Refining a nanobody against a recombinase catalytic domain

The target is a resolvase/invertase-type recombinase catalytic domain-containing protein from Pseudonocardiaceae, possibly just one domain of it: MSNLKPLAYGYLRLSPEIDDGTVRVIELKVKQHAEALGYEFATYFYEDGSGCFSAWNELLTEVQRADAHHVIVPSLDHLTSHPILRLSLLQRAQEAKVEVHELSDE

The starting design is a 117-residue nanobody: EVQLVESGGGLVQPGGSLRLSCVGSGRISSIRIMGWYRQAPGQEPEFLARIADNGNTRYADSVKGRFTISRDLAKSTVYLQMDYLKPEDTAVYYCNAFAFGRGGRAWGQGTQVTVSS

The two are predicted to dock like this:
Amino acid sequence: MSNLKPLAYGYLRLSPEIDDGTVRVIELKVKQHAEALGYEFATYFYEDGSGCFSAWNELLTEVQRADAHHVIVPSLDHLTSHPILRLSLLQRAQEAKVEVHELSDE
Amino acid sequence: EVQLVESGGGLVQPGGSLRLSCVGSGRISSIRIMGWYRQAPGQEPEFLARIADNGNTRYADSVKGRFTISRDLAKSTVYLQMDYLKPEDTAVYYCNAFAFGRGGRAWGQGTQVTVSS
């Protein structure tokens, strides 16, 4: 069985109206950050800017399936800007053995 | 996992019309936006039109008034009606979809449109 780098996933909360060039810049930064941390980048999960979390829940399911432990976000505002909800979502990630990394968290 | 298949490309005379179709399959319920881009040889891809699941449309200035994007209300199918075609419209036309969830950006393989006498 091959020895593989730990997997990392990207999570982005984007408006459907956002420019493709802006999305590609964010995607590149997220992937490059994962690679700089020593992870193999798997793919992105995209969340609607309307405040739902269906993509977040789908991501946590995929992370468990893949036996992965790393999610990269541009900032925690992409998860949520609501402080109480943020703590709850981060606690659920911790319970799933998922570490959430921000781009600015160096 | 969204797959897109374009059709309807071909050869048409200047001033003519052509209708492109793009059929999505896979996780189509999560598609929020579908749209069209084109690329001529040696040029950057050019945005043409997009339509959101609420029916809102946007067009590039270069095609406004000549091209019309529409969708099948029941399915993840979009159309690009192209009227008053000019030789500079010659390009490969790509369908694009943006769906929320896993890997939510998808592109079709492209369909060639050639406007020539």

All structures and outcomes here come from computation, and none has been measured. Residues are numbered sequentially along each chain, not by an antibody scheme.

The nanobody sits mainly on its CDR3, where Gly101 and Gly103 form backbone hydrogen bonds with Tyr46 and Tyr44 of a target strand. Binder Phe98 and Phe100 lie against target Tyr46, while binder Arg102 and Arg105 form salt bridges with target Glu62 and Glu27, respectively. Outside CDR3, binder Ile33 meets target Pro16, and binder Tyr37 hydrogen bonds to target Asp20. Each step changes the best binder so far, called the template, and is judged against it.

1. Phenylalanine 98 to leucine, in CDR3, ranks higher and becomes the template. The leucine keeps the ring's contact with target Tyr46 and adds target Leu14. Binder Tyr37, Arg105 and Trp107 gain contact with target Arg24, although binder Phe100 and Arg102 lose some packing. A smaller hydrophobic side chain may let the nanobody settle closer to the target's helix.

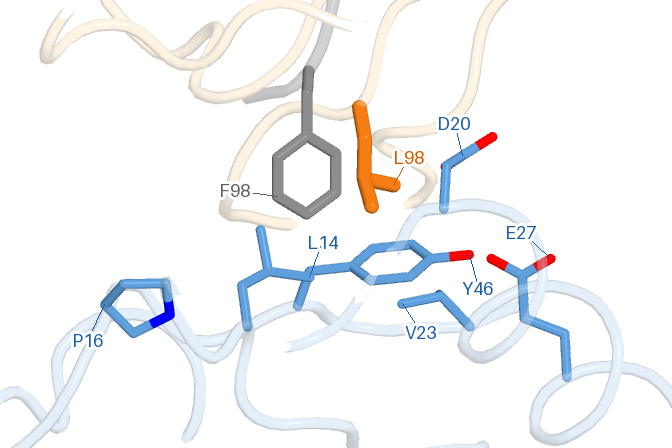
Phenylalanine 98 to leucine, with the old side chain gray, the new one orange and target residues, including Leu14, Val23 and Tyr46, blue. Each close-up shows one of several predicted models, with close polar atoms joined by dashes; some don't hold up in repeat predictions, and the text doesn't count them.

2. With phenylalanine 100 to leucine and arginine 102 to lysine, both in CDR3, the modelled interface improves, and both changes are kept. Leu100 touches target Glu47 as well as Asp48. Lys102 retains the salt bridge to target Glu62, and its flexible chain lies along target Thr43 and Phe45. Neither change can be credited alone.

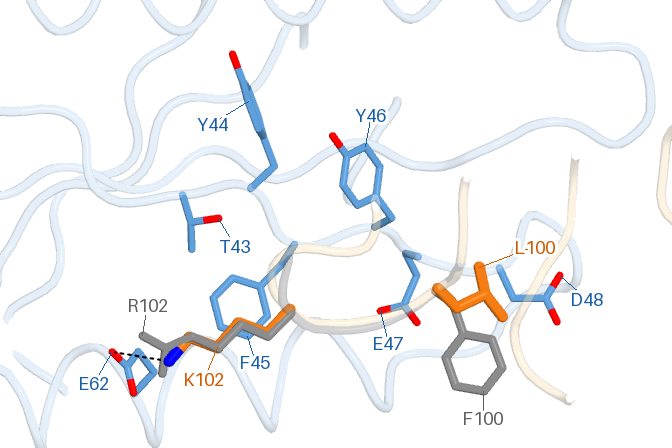
Phenylalanine 100 to leucine and arginine 102 to lysine, beside target Thr43 through Asp48 and Glu62.

3. Arginine 27 to lysine in CDR1, together with glycine 104 to asparagine in CDR3, comes out far behind in the prediction. In the template, Arg27 only grazes target Glu58, and Gly104 is just in reach of target Tyr44 and Tyr46. The variant cannot be placed reliably, and those faint contacts do not explain why.

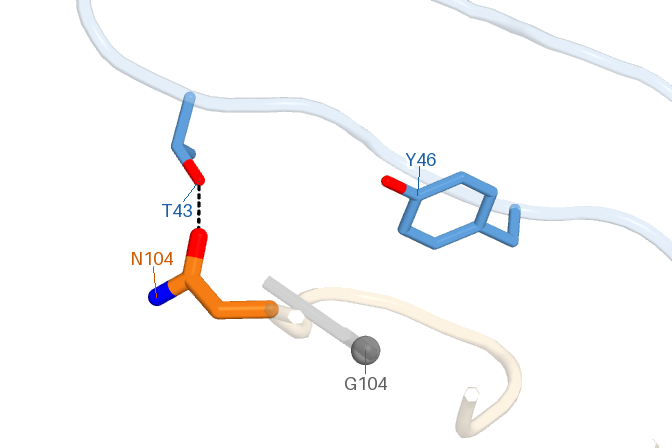
Glycine 104 to asparagine, near target Thr43 and Tyr46.

4. On changing leucine 100 to glycine, predicted affinity falls sharply. Packing against target Glu47 and Asp48 gives way to glancing contacts, and binder Arg32 newly meeting target Leu14 and Asp48 does not compensate. The position probably needs a side chain to cover this surface or to steady the loop.

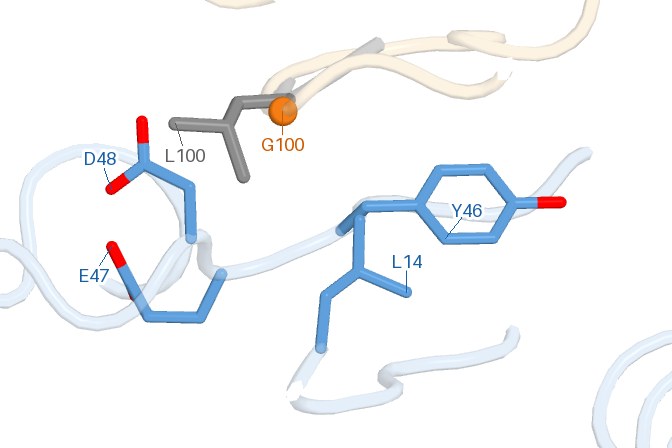
Leucine 100 to glycine, with target Leu14, Tyr46, Glu47 and Asp48.

5. Arginine 50 to aspartate, in CDR2, is expected to enhance affinity and joins the template. The arginine hardly reaches target Ile18, while the aspartate lies near the like charge of target Asp20, so its own contacts do not explain the gain. The benefit may be indirect, since binder Arg32 now rests against target Leu14 and binder Arg58 against target Asp19.

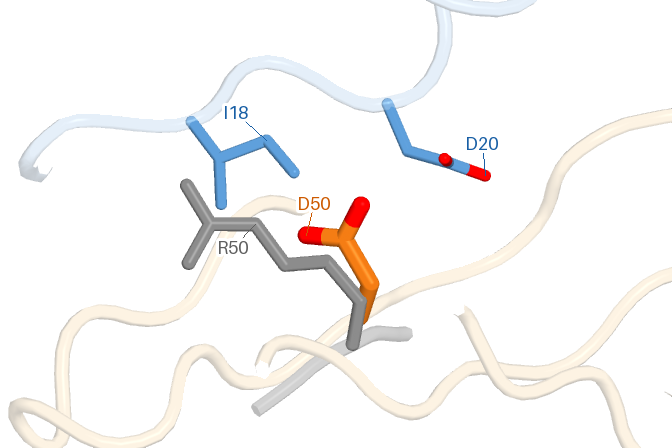
Arginine 50 to aspartate, near target Ile18 and Asp20.

6. Leucine 98 to tryptophan with leucine 100 to tyrosine ranks far lower. The template's Leu98 nestles among target Leu14, Val23 and Tyr46, and its Leu100 covers target Glu47 and Asp48. No dependable binding arrangement emerges for the variant, perhaps because one or both rings are too bulky.

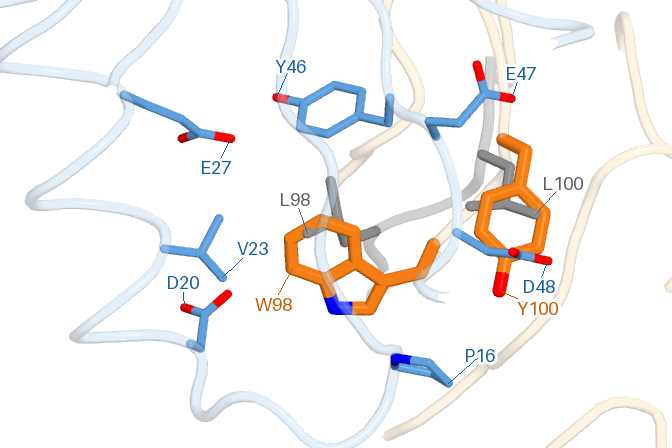
Leucine 98 to tryptophan and leucine 100 to tyrosine, with target Val23, Tyr46, Glu47 and Asp48.

7. After leucine 98 to isoleucine and glycine 103 to threonine, the modelled interface deteriorates badly. Ile98 trades target Leu14 for Asp20, and binder Trp107 loses target Arg24. Thr103 keeps the backbone bond to target Tyr44 and adds a hydrogen bond to target Thr43, so an extra bond is no guarantee of progress. Both new side chains branch near the backbone, and either might strain the loop.

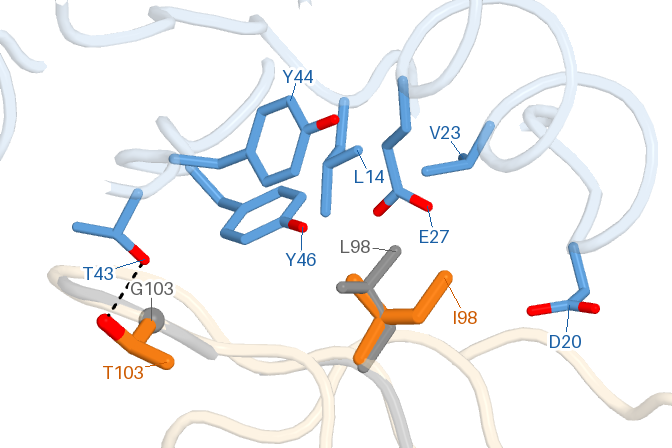
Leucine 98 to isoleucine and glycine 103 to threonine, with target Leu14, Asp20, Thr43 and Tyr44.

8. Leucine 100 to valine plus arginine 105 to lysine is expected to reduce affinity greatly. The template's Leu100 contacts target Glu47 and Asp48, and its Arg105 bridges both Asp20 and Glu27 on the target's helix. The variant's placement is uncertain. Lysine may be unable to span both acids as arginine's broad tip does, though the shorter valine could also be responsible.

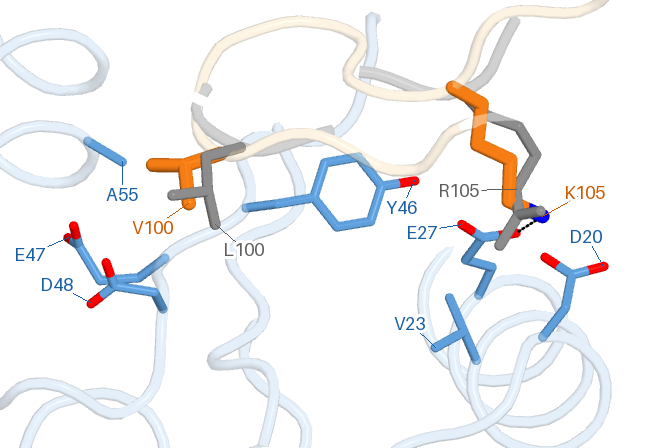
Leucine 100 to valine and arginine 105 to lysine, with target Asp20, Glu27, Glu47 and Asp48.

9. Leucine 98 to phenylalanine and lysine 102 to arginine, restoring two starting residues, rank far lower. In the template, Leu98 fills the target's hydrophobic patch and Lys102 pairs with target Glu62. The variant has no trustworthy fit to compare, which suggests that residues tolerated at the start depend on their surroundings.

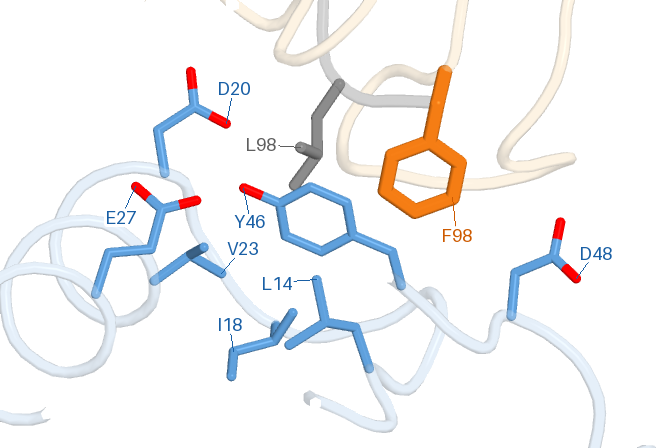
Leucine 98 to phenylalanine, among target Leu14, Val23 and Tyr46.

10. Glycine 104 to methionine makes predicted affinity drop steeply. The glycine merely brushes target Tyr46, yet replacing it alone leaves no convincing complex. The loop may need a backbone shape that glycine adopts easily, or it may lack room for a side chain.

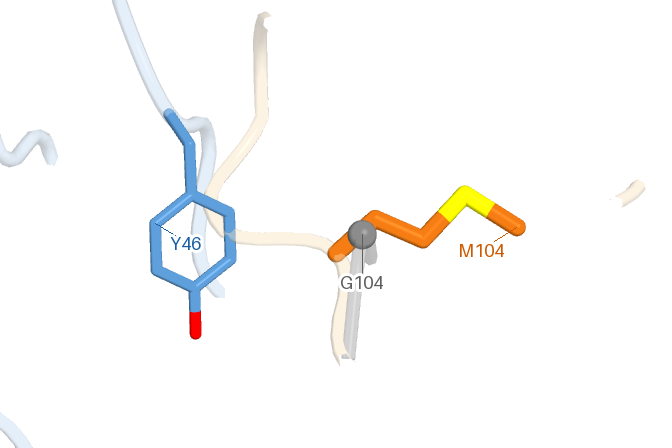
Glycine 104 to methionine, laid onto the earlier design's pose beside target Tyr46.

11. Glycine 101 to isoleucine comes out far behind in the prediction. The glycine bonds backbone to backbone with target Tyr46, whereas the variant has no reliable position on the target. A branched side chain plausibly obstructs the close approach this pairing requires.

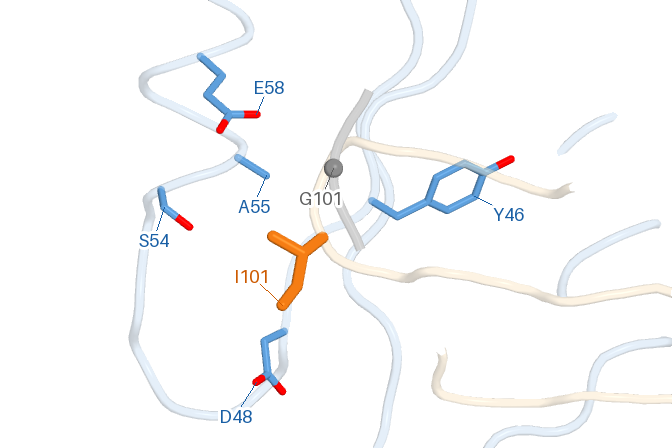
Glycine 101 to isoleucine, overlaid on the earlier design's pose with target Tyr46, Asp48, Ala55 and Glu58.

12. With glycine 104 to isoleucine and arginine 105 to histidine, the modelled interface deteriorates severely. The nanobody's placement becomes doubtful. Histidine, shorter and mostly uncharged, is unlikely to preserve the salt bridges to target Asp20 and Glu27, but step 10 suggests that losing the glycine could be enough.

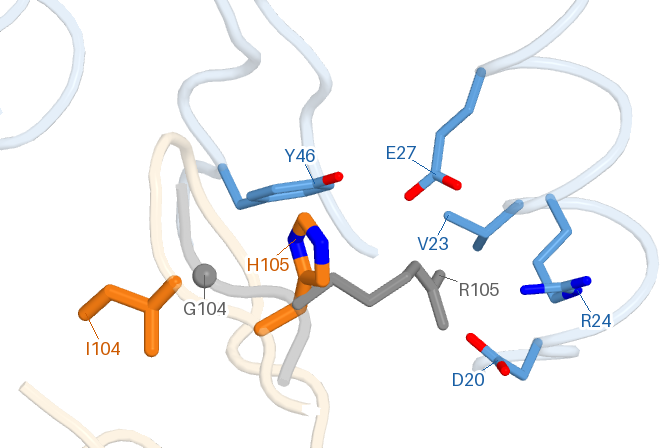
Glycine 104 to isoleucine and arginine 105 to histidine, set on the earlier design's pose with target Asp20, Glu27 and Tyr46.

13. Asparagine 54 to serine in CDR2, combined with glycine 104 to leucine, ranks far lower. The original residues only skim target Pro16 and Tyr46, respectively, and the variant yields no credible complex. The serine's effect is not isolated, but the result again fits a need for glycine at 104.

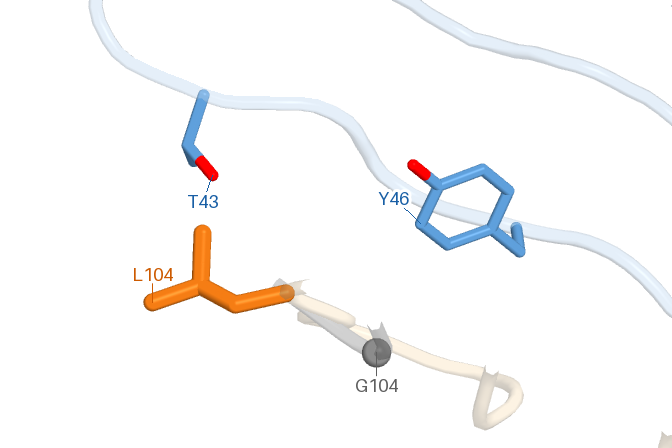
Glycine 104 to leucine, near target Thr43 and Tyr46.

14. Leucine 98 to phenylalanine, now on its own, is expected to reduce affinity. The ring keeps target Leu14 and Tyr46 but exchanges Val23 for Asp48. Binder Arg27 gains a salt bridge to target Glu58, while binder Tyr37 loses target Asp20 and Arg24, and binder Arg32 loses target Leu14. The setback is smaller than in step 9, implying that arginine at 102 contributes there.

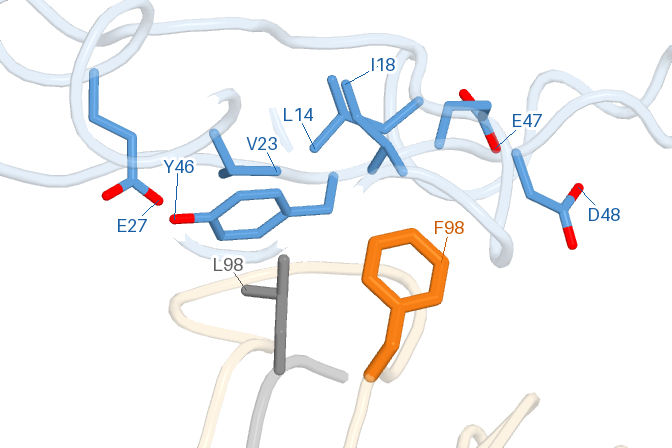
Leucine 98 to phenylalanine, with target Leu14, Val23, Tyr46 and Asp48.

15. For glycine 103 to leucine, predicted affinity falls heavily. The glycine pairs with the backbone of target Tyr44, and the variant cannot be positioned with any certainty. Together with step 7, this suggests that side chains are poorly accommodated here.

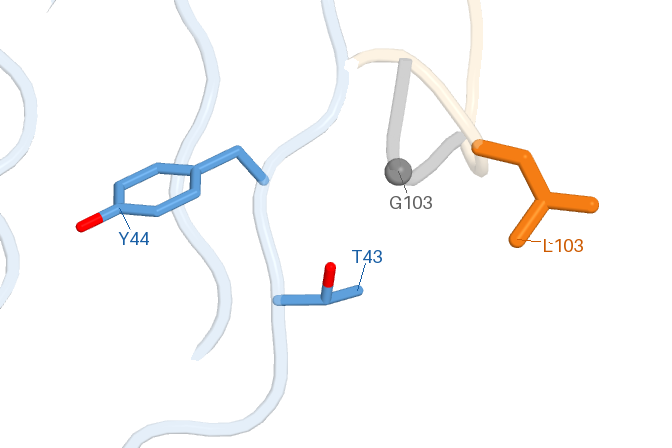
Glycine 103 to leucine, beside target Thr43 and Tyr44.

16. Isoleucine 33 to tyrosine in CDR1, with leucine 100 to threonine, comes out ahead in the prediction, and both changes are kept. Where Ile33 leans on target Ile18 and Asp20, Tyr33 touches Asp20 and hydrogen bonds to it. Thr100 gives up target Glu47 but retains Asp48. Hydroxyl groups may suit these acidic surroundings, though the two contributions cannot be separated.

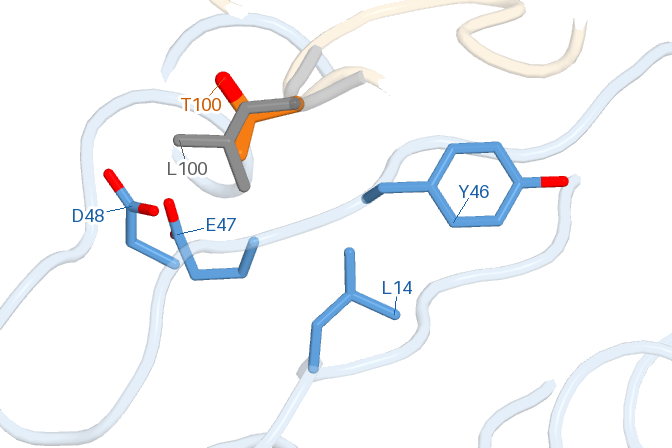
Leucine 100 to threonine, with target Leu14, Tyr46, Glu47 and Asp48.

The design from step 16 is the best overall and ranks far higher than the start. It carries Tyr33, Asp50, Leu98, Thr100 and Lys102: EVQLVESGGGLVQPGGSLRLSCVGSGRISSIRYMGWYRQAPGQEPEFLADIADNGNTRYADSVKGRFTISRDLAKSTVYLQMDYLKPEDTAVYYCNALATGKGGRAWGQGTQVTVSS

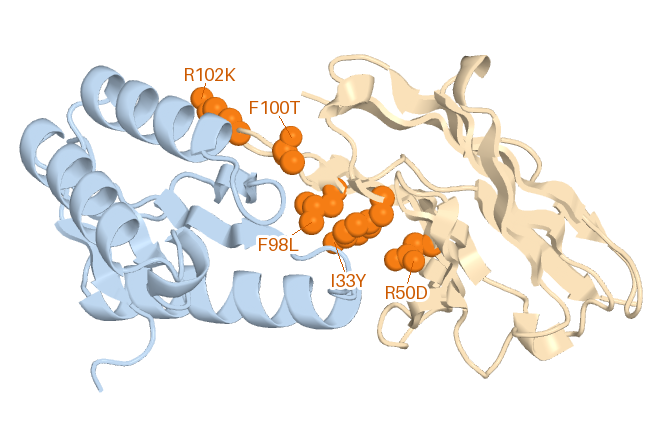
The whole final complex, with the target pale blue, the binder pale orange and the side chains that differ from the start as orange spheres.

Against this target, the predictions favor a CDR3 that pairs with the backbone of target Tyr44 and Tyr46 through Gly101 and Gly103, with glycine also kept at 104. They prefer leucine at binder position 98, against target Leu14 and Tyr46, and a modest side chain such as threonine or leucine at 100, against target Asp48. The favored charged anchors are binder Lys102 for target Glu62 and binder Arg105 for target Asp20 and Glu27.

Around that core, the best model has binder Tyr33 and Tyr37 hydrogen bonding to target Asp20, binder Arg32 forming a salt bridge with target Asp48, and binder Trp107 lying against target Arg24. Aspartate is preferred to arginine at binder position 50. The predictions argue against replacing the three glycines, putting an aromatic ring at 98 or removing the side chain at 100. They also disfavor replacing Arg105, although that evidence comes only from paired changes.